# Minibinder variants against an Actinomycetospora PadR-domain protein

The starting design is a 67-residue minibinder with two helices, and it has no reliably predicted position on its target, a transcription regulator PadR N-terminal domain-containing protein from Actinomycetospora. All structures and outcomes described here are computed predictions that have not been verified by measurement.

Target sequence: MSTLTTRTRATTPPTGGVRDRERCDTLVLAALASADRDGYGVLERLREGARGTPTPSAQQVFAALHRLARNRLVRRSPADPRAYRLTTTGTRVLAARTSAADAYARALHTLQG

Starting design: MDAWERRRDRTYNEAFDRLGRRLEAAGPRNLVGRRRIAKEMDDELERLDAIFDREERERRRARGLPA

The two are predicted to dock like this:
């Protein structure tokens, strides 16, 4: 049995989604930045933008929408009660998290020379 | 967190768990079925939101808070 599985990828993404709630919530906020969307629409937008990175599962997306609504970062769209939209607070939170991610990416590049 | 909030959260979490089981039963290749399941979840969440929004308003009135 010493020849089995001699290589392990250090960053193999978890099968079936994004388990970090903050990362999942941020991706859902981002998917709503361009349009009001229902839960299925958020799923479709995330799959379009994944570019090979793990995307949240349907269960994770709907749970994230519920958390975000409770925290007043999203709300139901007035025009379509199934759809969600960013609140003013949600837009600000998304912008802050995007800026932090950008700063982190710049730091990684700087450290690599 | 009070008992009403715990019951609300449990209700939503049970709905998400049912969604997960339905998607597992449909399988990863059944794209039409998975889309239908997601659309039905959107409908279910709309119904749950209406129920708990009404209950929350009733709780606030009973406690003398703005609706």
């Amino acid at each position: 049995m010493s020849t089995l599985t001699t290589r392990t990828r250090a960053t193999t993404p978890p099968t079936g989604g994004v388990r970090d709630r903050e990362r999942c919530d941020t991706l859902v906020l981002a998917a709503l930045a361009s349009a009001d969307r229902d839960g299925y629409g958020v799923l479709e937008r995330l799959r379009e933008g994944a570019r090979g990175t793990p995307t949240p599962s349907a269960q994770q997306v709907f749970a994230a929408l519920h958390r975000l609504a409770r925290n007043r970062l999203v709300r139901r769209s007035p025009a379509d009660p199934r759809a969600y939209r960013l609140t003013t607070t949600g837009t600000r939170v998304l912008a802050a998290r995007t800026s932090a991610a950008d700063a982190y990416a710049r730091a990684l590049h700087t450290l690599q020379g | 967190m009070d008992a009403w909030e715990r019951r609300r959260d449990r209700t939503y979490n049970e709905a998400f768990d049912r969604l997960g089981r339905r998607l597992e039963a449909a399988g990863p290749r059944n794209l039409v079925g998975r889309r239908r399941i997601a659309k039905e979840m959107d409908d279910e969440l709309e119904r749950l939101d209406a129920i708990f929004d009404r209950e929350e308003r009733e709780r606030r009135r009973a406690r003398g808070l703005p609706a």

Step 1. For the binder carrying D43K/D49Y, predicted association with the target is disfavored relative to the starting design. Binder helix 2 trades two aspartates for a lysine and a tyrosine. Neither design has a dependable pose, so contacts cannot explain the result, and the pair is dropped.

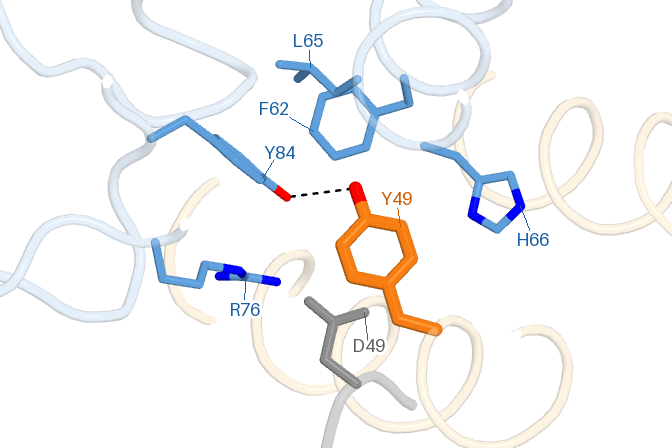
D49Y is shown near target Phe62, His66 and Arg76, with the old side chain in gray, the new one in orange and target residues in blue. Only one of the repeated predictions is pictured each time, with dashes for its possible hydrogen bonds; the text follows the consensus of the predictions, so the two can differ.

Step 2. The D42M variant shows poorer predicted binding than the starting design. A flexible hydrophobic side chain replaces an acid on binder helix 2, but the binder's placement stays uncertain. Asp42 is retained.

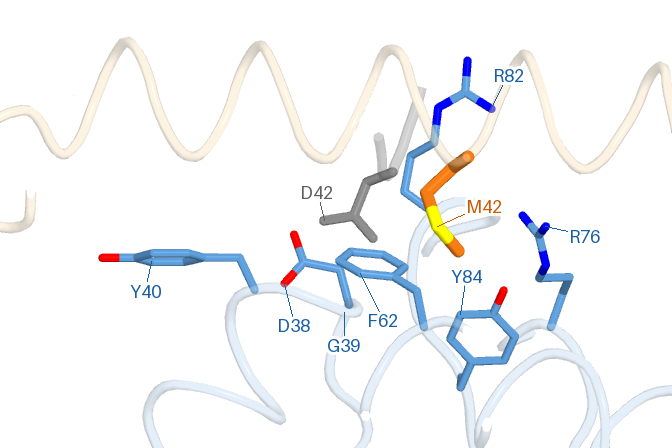
D42M is shown with target Asp38, Gly39, Phe62 and Arg82.

Step 3. Given L23K, the variant is expected to fall short of the starting design in binding the target. The substitution puts a positive charge at a hydrophobic position on binder helix 1, again without a pose firm enough to interpret. It is not kept.

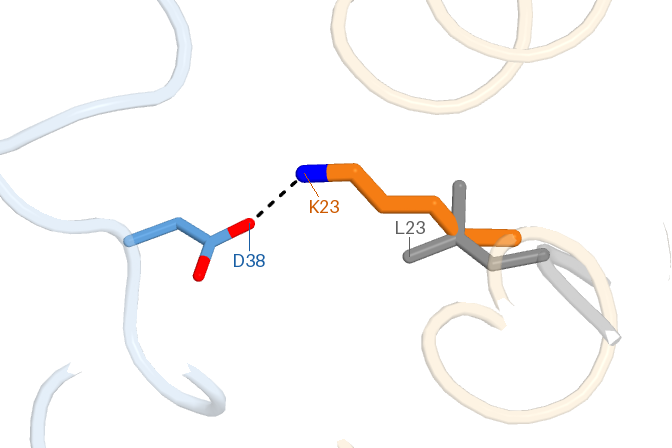
L23K is shown near target Asp38, with the old binder laid onto the new pose.

Step 4. In the modelled complex, the D42S variant binds less favorably than the starting design. A small, neutral serine in place of the acid still leaves no trustworthy contacts to compare. The starting design remains the best design so far.

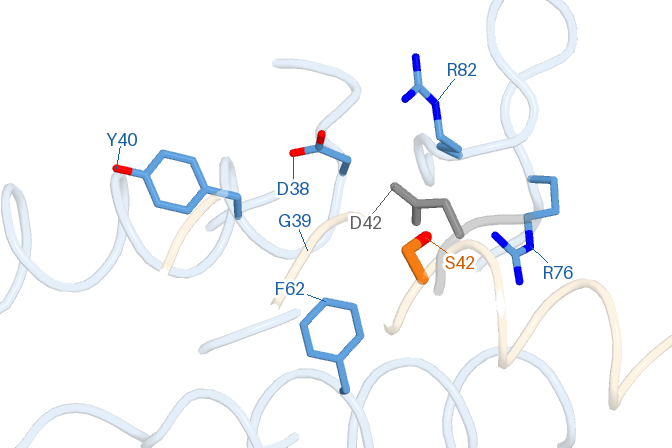
D42S is shown with target Asp38, Gly39, Tyr40 and Arg82.

Step 5. With L23F, predicted association is strongly favored over that of the starting design. The binder now takes a defined position, with its Phe23 resting against target Leu43 and Ala58. The broad, rigid ring probably covers this hydrophobic patch better than leucine can, anchoring helix 1. L23F is carried forward.

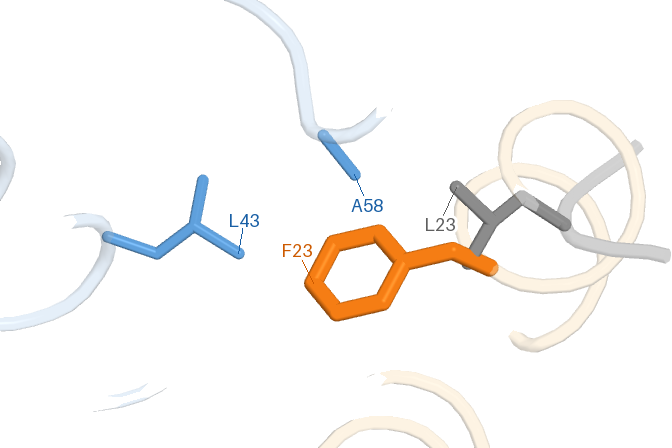
L23F is shown with target Leu43 and Ala58.

Step 6. The D49E variant shows essentially unchanged predicted binding. Either acid on binder helix 2 forms a salt bridge with target Arg76, which suggests that the pairing tolerates a change in side-chain length. Binder Lys39 gains a contact with target Arg82, without evident benefit. Asp49 stays in the binder.

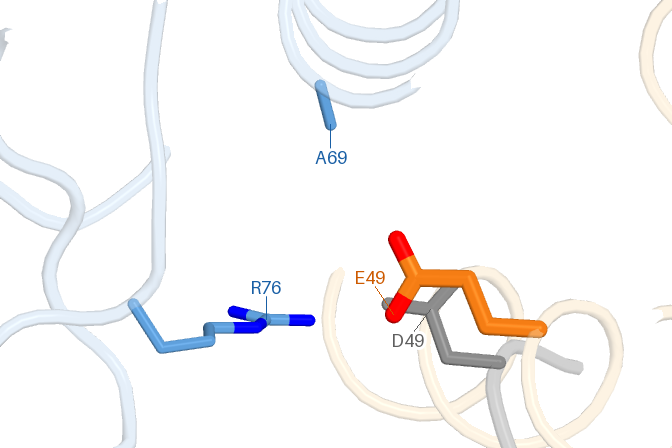
D49E is shown with target Ala69 and Arg76.

Step 7. Given M41T, binding is expected to fall far short of the best design so far. Met41 on binder helix 2 lies against target Ala58 and Phe62. Threonine keeps Phe62, loses Ala58, and both touches and hydrogen-bonds to target Tyr40. Elsewhere, binder Arg35 loses target Tyr40, and binder Asp42 loses target Phe62 and its hydrogen bond to the target Gly39 backbone. New contacts, including a salt bridge from binder Glu24 to target Arg47, apparently do not compensate. The variant is set aside.

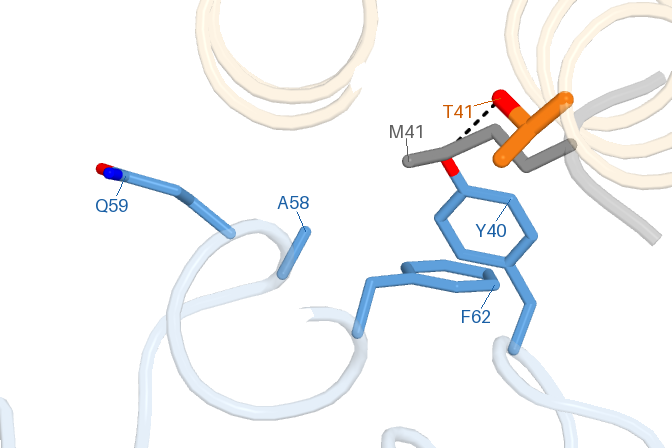
M41T is shown with target Tyr40, Ala58, Gln59 and Phe62.

Step 8. In simulations of the complex, the G20Y variant binds far less favorably than the best design so far. Gly20 on binder helix 1 only grazes target Ala58 and Gln59, and with tyrosine there the binder can no longer be placed reliably. The helix probably passes too close to the target to admit a large ring. Glycine is retained.

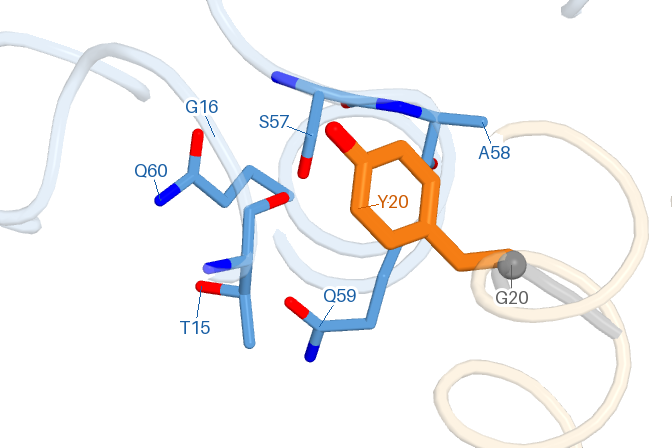
G20Y is shown near target Ser57, Ala58 and Gln59, with the variant laid onto the earlier design's pose.

Step 9. For the binder carrying E46I, predicted association is favored over the best design so far. Glu46 on binder helix 2 makes only glancing contact with target Arg76 and Arg82, despite its complementary charge. Isoleucine settles against both and against target Pro81, while binder Asp42 gains contact with Arg82. A branched hydrophobic group plausibly suits the proline ring and the aliphatic stems of the arginines. E46I is carried forward alongside L23F.

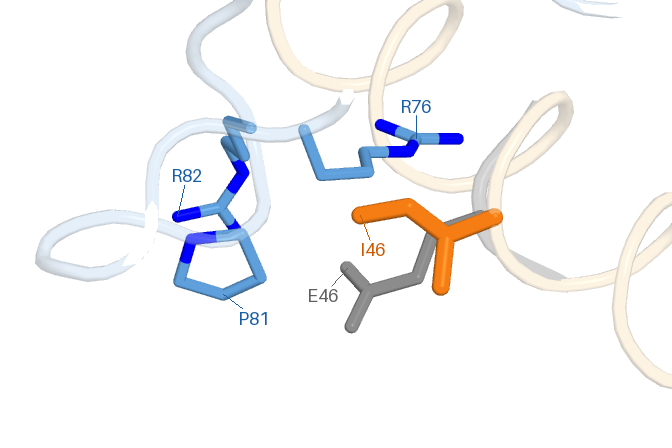
E46I is shown with target Arg76, Pro81 and Arg82.

Step 10. The R8Q/F16Y variant shows much poorer predicted binding. On binder helix 1, Gln8 removes a positive charge close to target Arg70 and just brushes target His66. Binder Tyr16 keeps the contacts of Phe16 with target Gln59, Phe62 and Ala63 but loses His66. The added hydroxyl may shift the ring unfavorably, although the two substitutions are not separated here. Neither is kept.

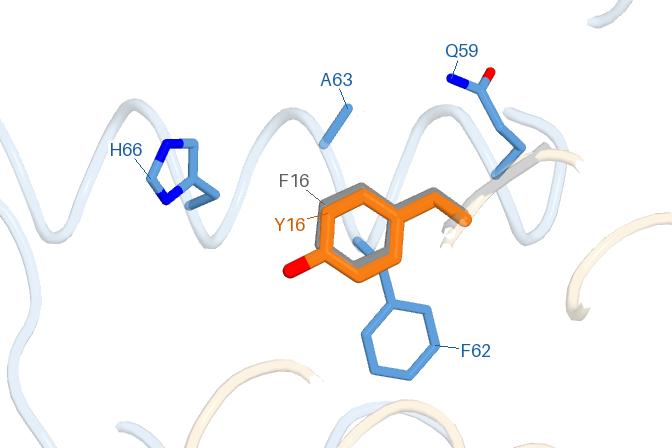
F16Y is shown with target Gln59, Phe62, Ala63 and His66.

Step 11. Given D17A/A38L, the variant is expected to bind far more weakly than the best design so far. Binder position 17 skims target Gln59 both before and after. On binder helix 2, Ala38 rests on target Tyr40, and leucine also reaches target Leu43 and Phe62. However, binder Asp42 loses its hydrogen bond to the target Gly39 backbone, and binder Ile46 loses target Arg82. The extra bulk may lever helix 2 out of place. The pair is dropped.

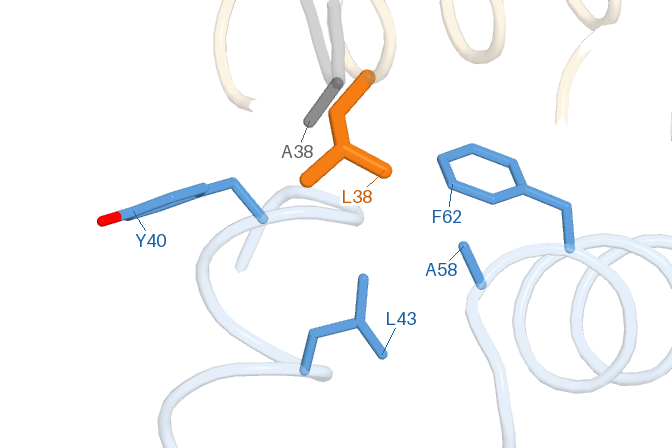
A38L is shown with target Tyr40, Leu43, Ala58 and Phe62.

Step 12. In the modelled complex, the D17A variant binds about as favorably as the best design so far. Neither side chain does more than brush target Gln59. This points to A38L as the likely source of the loss in step 11, even though leucine touches more of the target. The binder keeps Asp17.

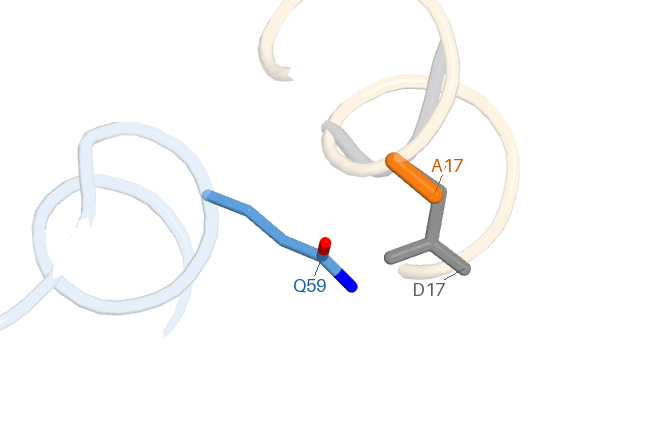
D17A is shown with target Gln59.

Step 13. With M41L, predicted association is on par with the best design so far. Leucine keeps the contact that methionine makes with target Phe62 and gives up target Ala58. That second contact therefore seems dispensable, and its loss alone is unlikely to explain step 7. M41L is not adopted.

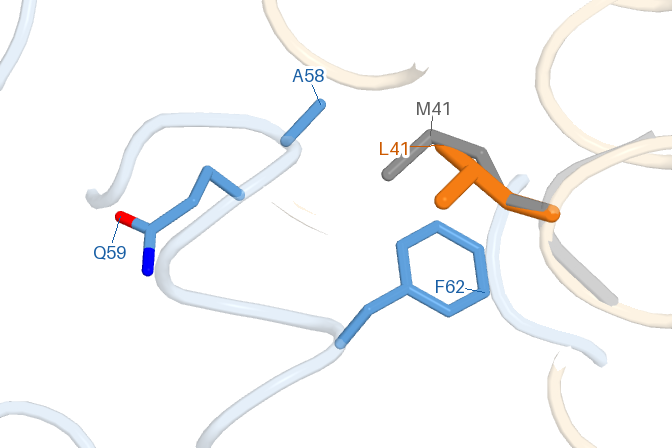
M41L is shown with target Ala58, Gln59 and Phe62.

Step 14. The M41T/D42S variant shows better predicted binding. Binder Thr41 holds target Phe62 and releases Ala58, this time without engaging Tyr40. Binder Ser42 keeps target Arg82 and gives up Phe62 and the Gly39 hydrogen bond, but it also removes a negative charge beside target Asp38. On helix 1, binder Leu19 now meets target Ala58 and Phe62, and binder Asp17 hydrogen-bonds to target Gln59. Smaller side chains and less repulsion may let that helix seat more closely. Each substitution fares worse alone in an earlier background, so the gain may depend on their pairing or on E46I. Both are carried forward.

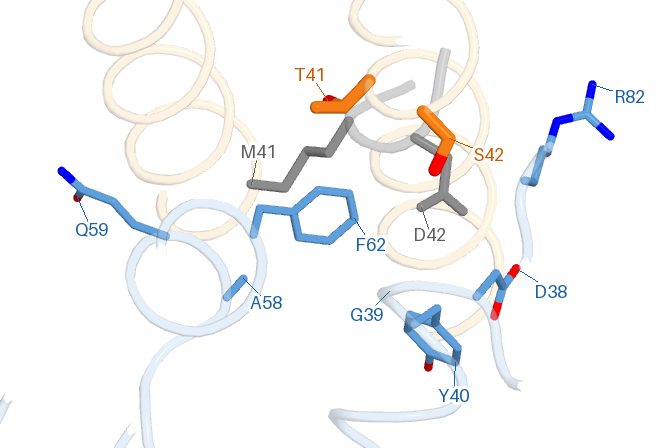
M41T/D42S is shown with target Asp38, Gly39, Ala58, Phe62 and Arg82.

Step 15. Given R8V/D17A, the variant is expected to roughly equal the best design so far in binding. Binder Val8 removes the like charge near target Arg70 but makes no lasting contact, and binder Ala17 gives up the hydrogen bond to target Gln59. The effects may both be small, or they may cancel. Neither substitution is kept.

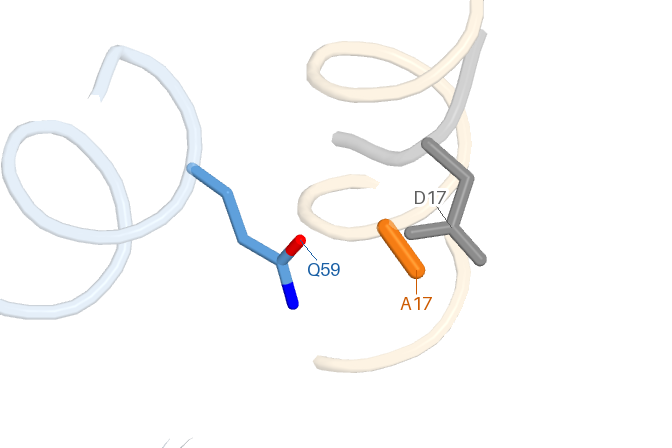
D17A is shown beside target Gln59.

Step 16. In simulations of the complex, the L31P variant binds about as well as the best design so far. Both residues make only marginal contact with target Tyr40. Proline often disrupts helices, but is probably tolerated here because it lies near the beginning of binder helix 2. Leucine stays.

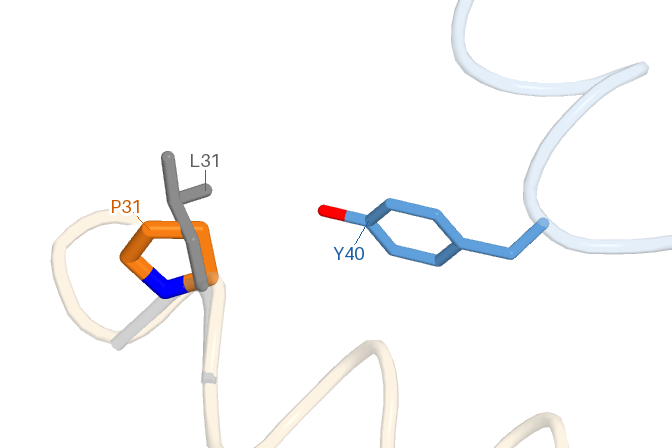
L31P is shown near target Tyr40, with the old binder laid onto the new pose.

Step 17. For the binder carrying F16W/I46T, predicted association is strongly disfavored relative to the best design so far. Binder Trp16 touches target Phe62, Ala63 and His66, as Phe16 does. Binder Thr46 exchanges the packing of isoleucine against target Pro81 and Arg82 for a hydrogen bond to target Arg76. The lost packing is a plausible cause, but the larger ring may also fit poorly. The pair is dropped.

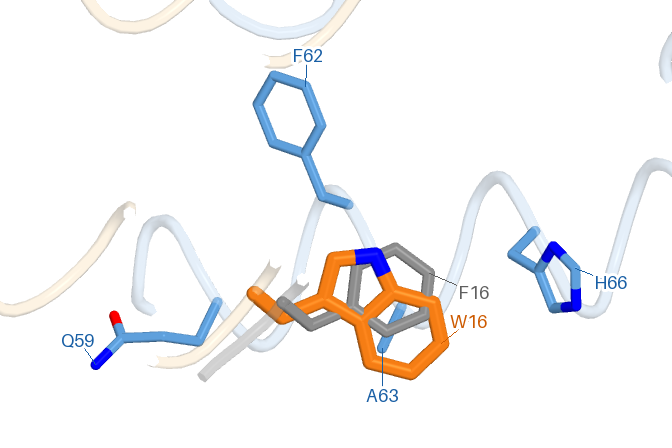
F16W is shown with target Gln59, Phe62, Ala63 and His66.

The best design overall comes from step 14 and carries L23F/M41T/D42S/E46I. It has a confidently modelled interface and is predicted to bind far better than the starting design.

Final design: MDAWERRRDRTYNEAFDRLGRRFEAAGPRNLVGRRRIAKETSDELIRLDAIFDREERERRRARGLPA

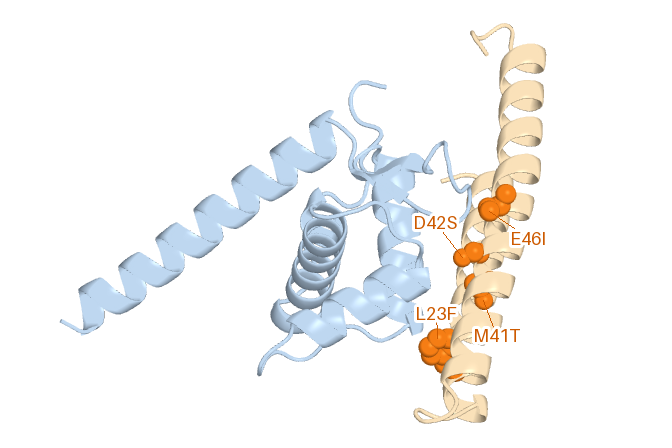
The final complex is shown with the target in pale blue, the binder in pale orange and the side chains that differ from the start as orange spheres.

The predictions favor a binder that covers the target's helical surface around Tyr40, Leu43, Ala58, Phe62 and His66 with well-fitted nonpolar groups. On binder helix 1, this means phenylalanine at 23, supported by Tyr12, Phe16 and Leu19. On helix 2, binder Arg35, Ala38 and Leu45 share the coverage of target Tyr40 and Phe62. Compact, neutral Thr41 and Ser42 are favored as a pair in a binder that has Ile46. That isoleucine supplies hydrophobic packing against the target's Pro81 and Arg82 loop, while the binder acids Asp43 and Asp49 form salt bridges with target Arg82 and Arg76, respectively.

The predictions disfavor lysine at binder position 23, bulk at 20 and probably at 38, and either M41T or D42S alone in the backgrounds tried. Larger rings at 16 and threonine at 46 are also suspect, though they appear only in paired substitutions. Binder positions 8, 17 and 31 seem more forgiving.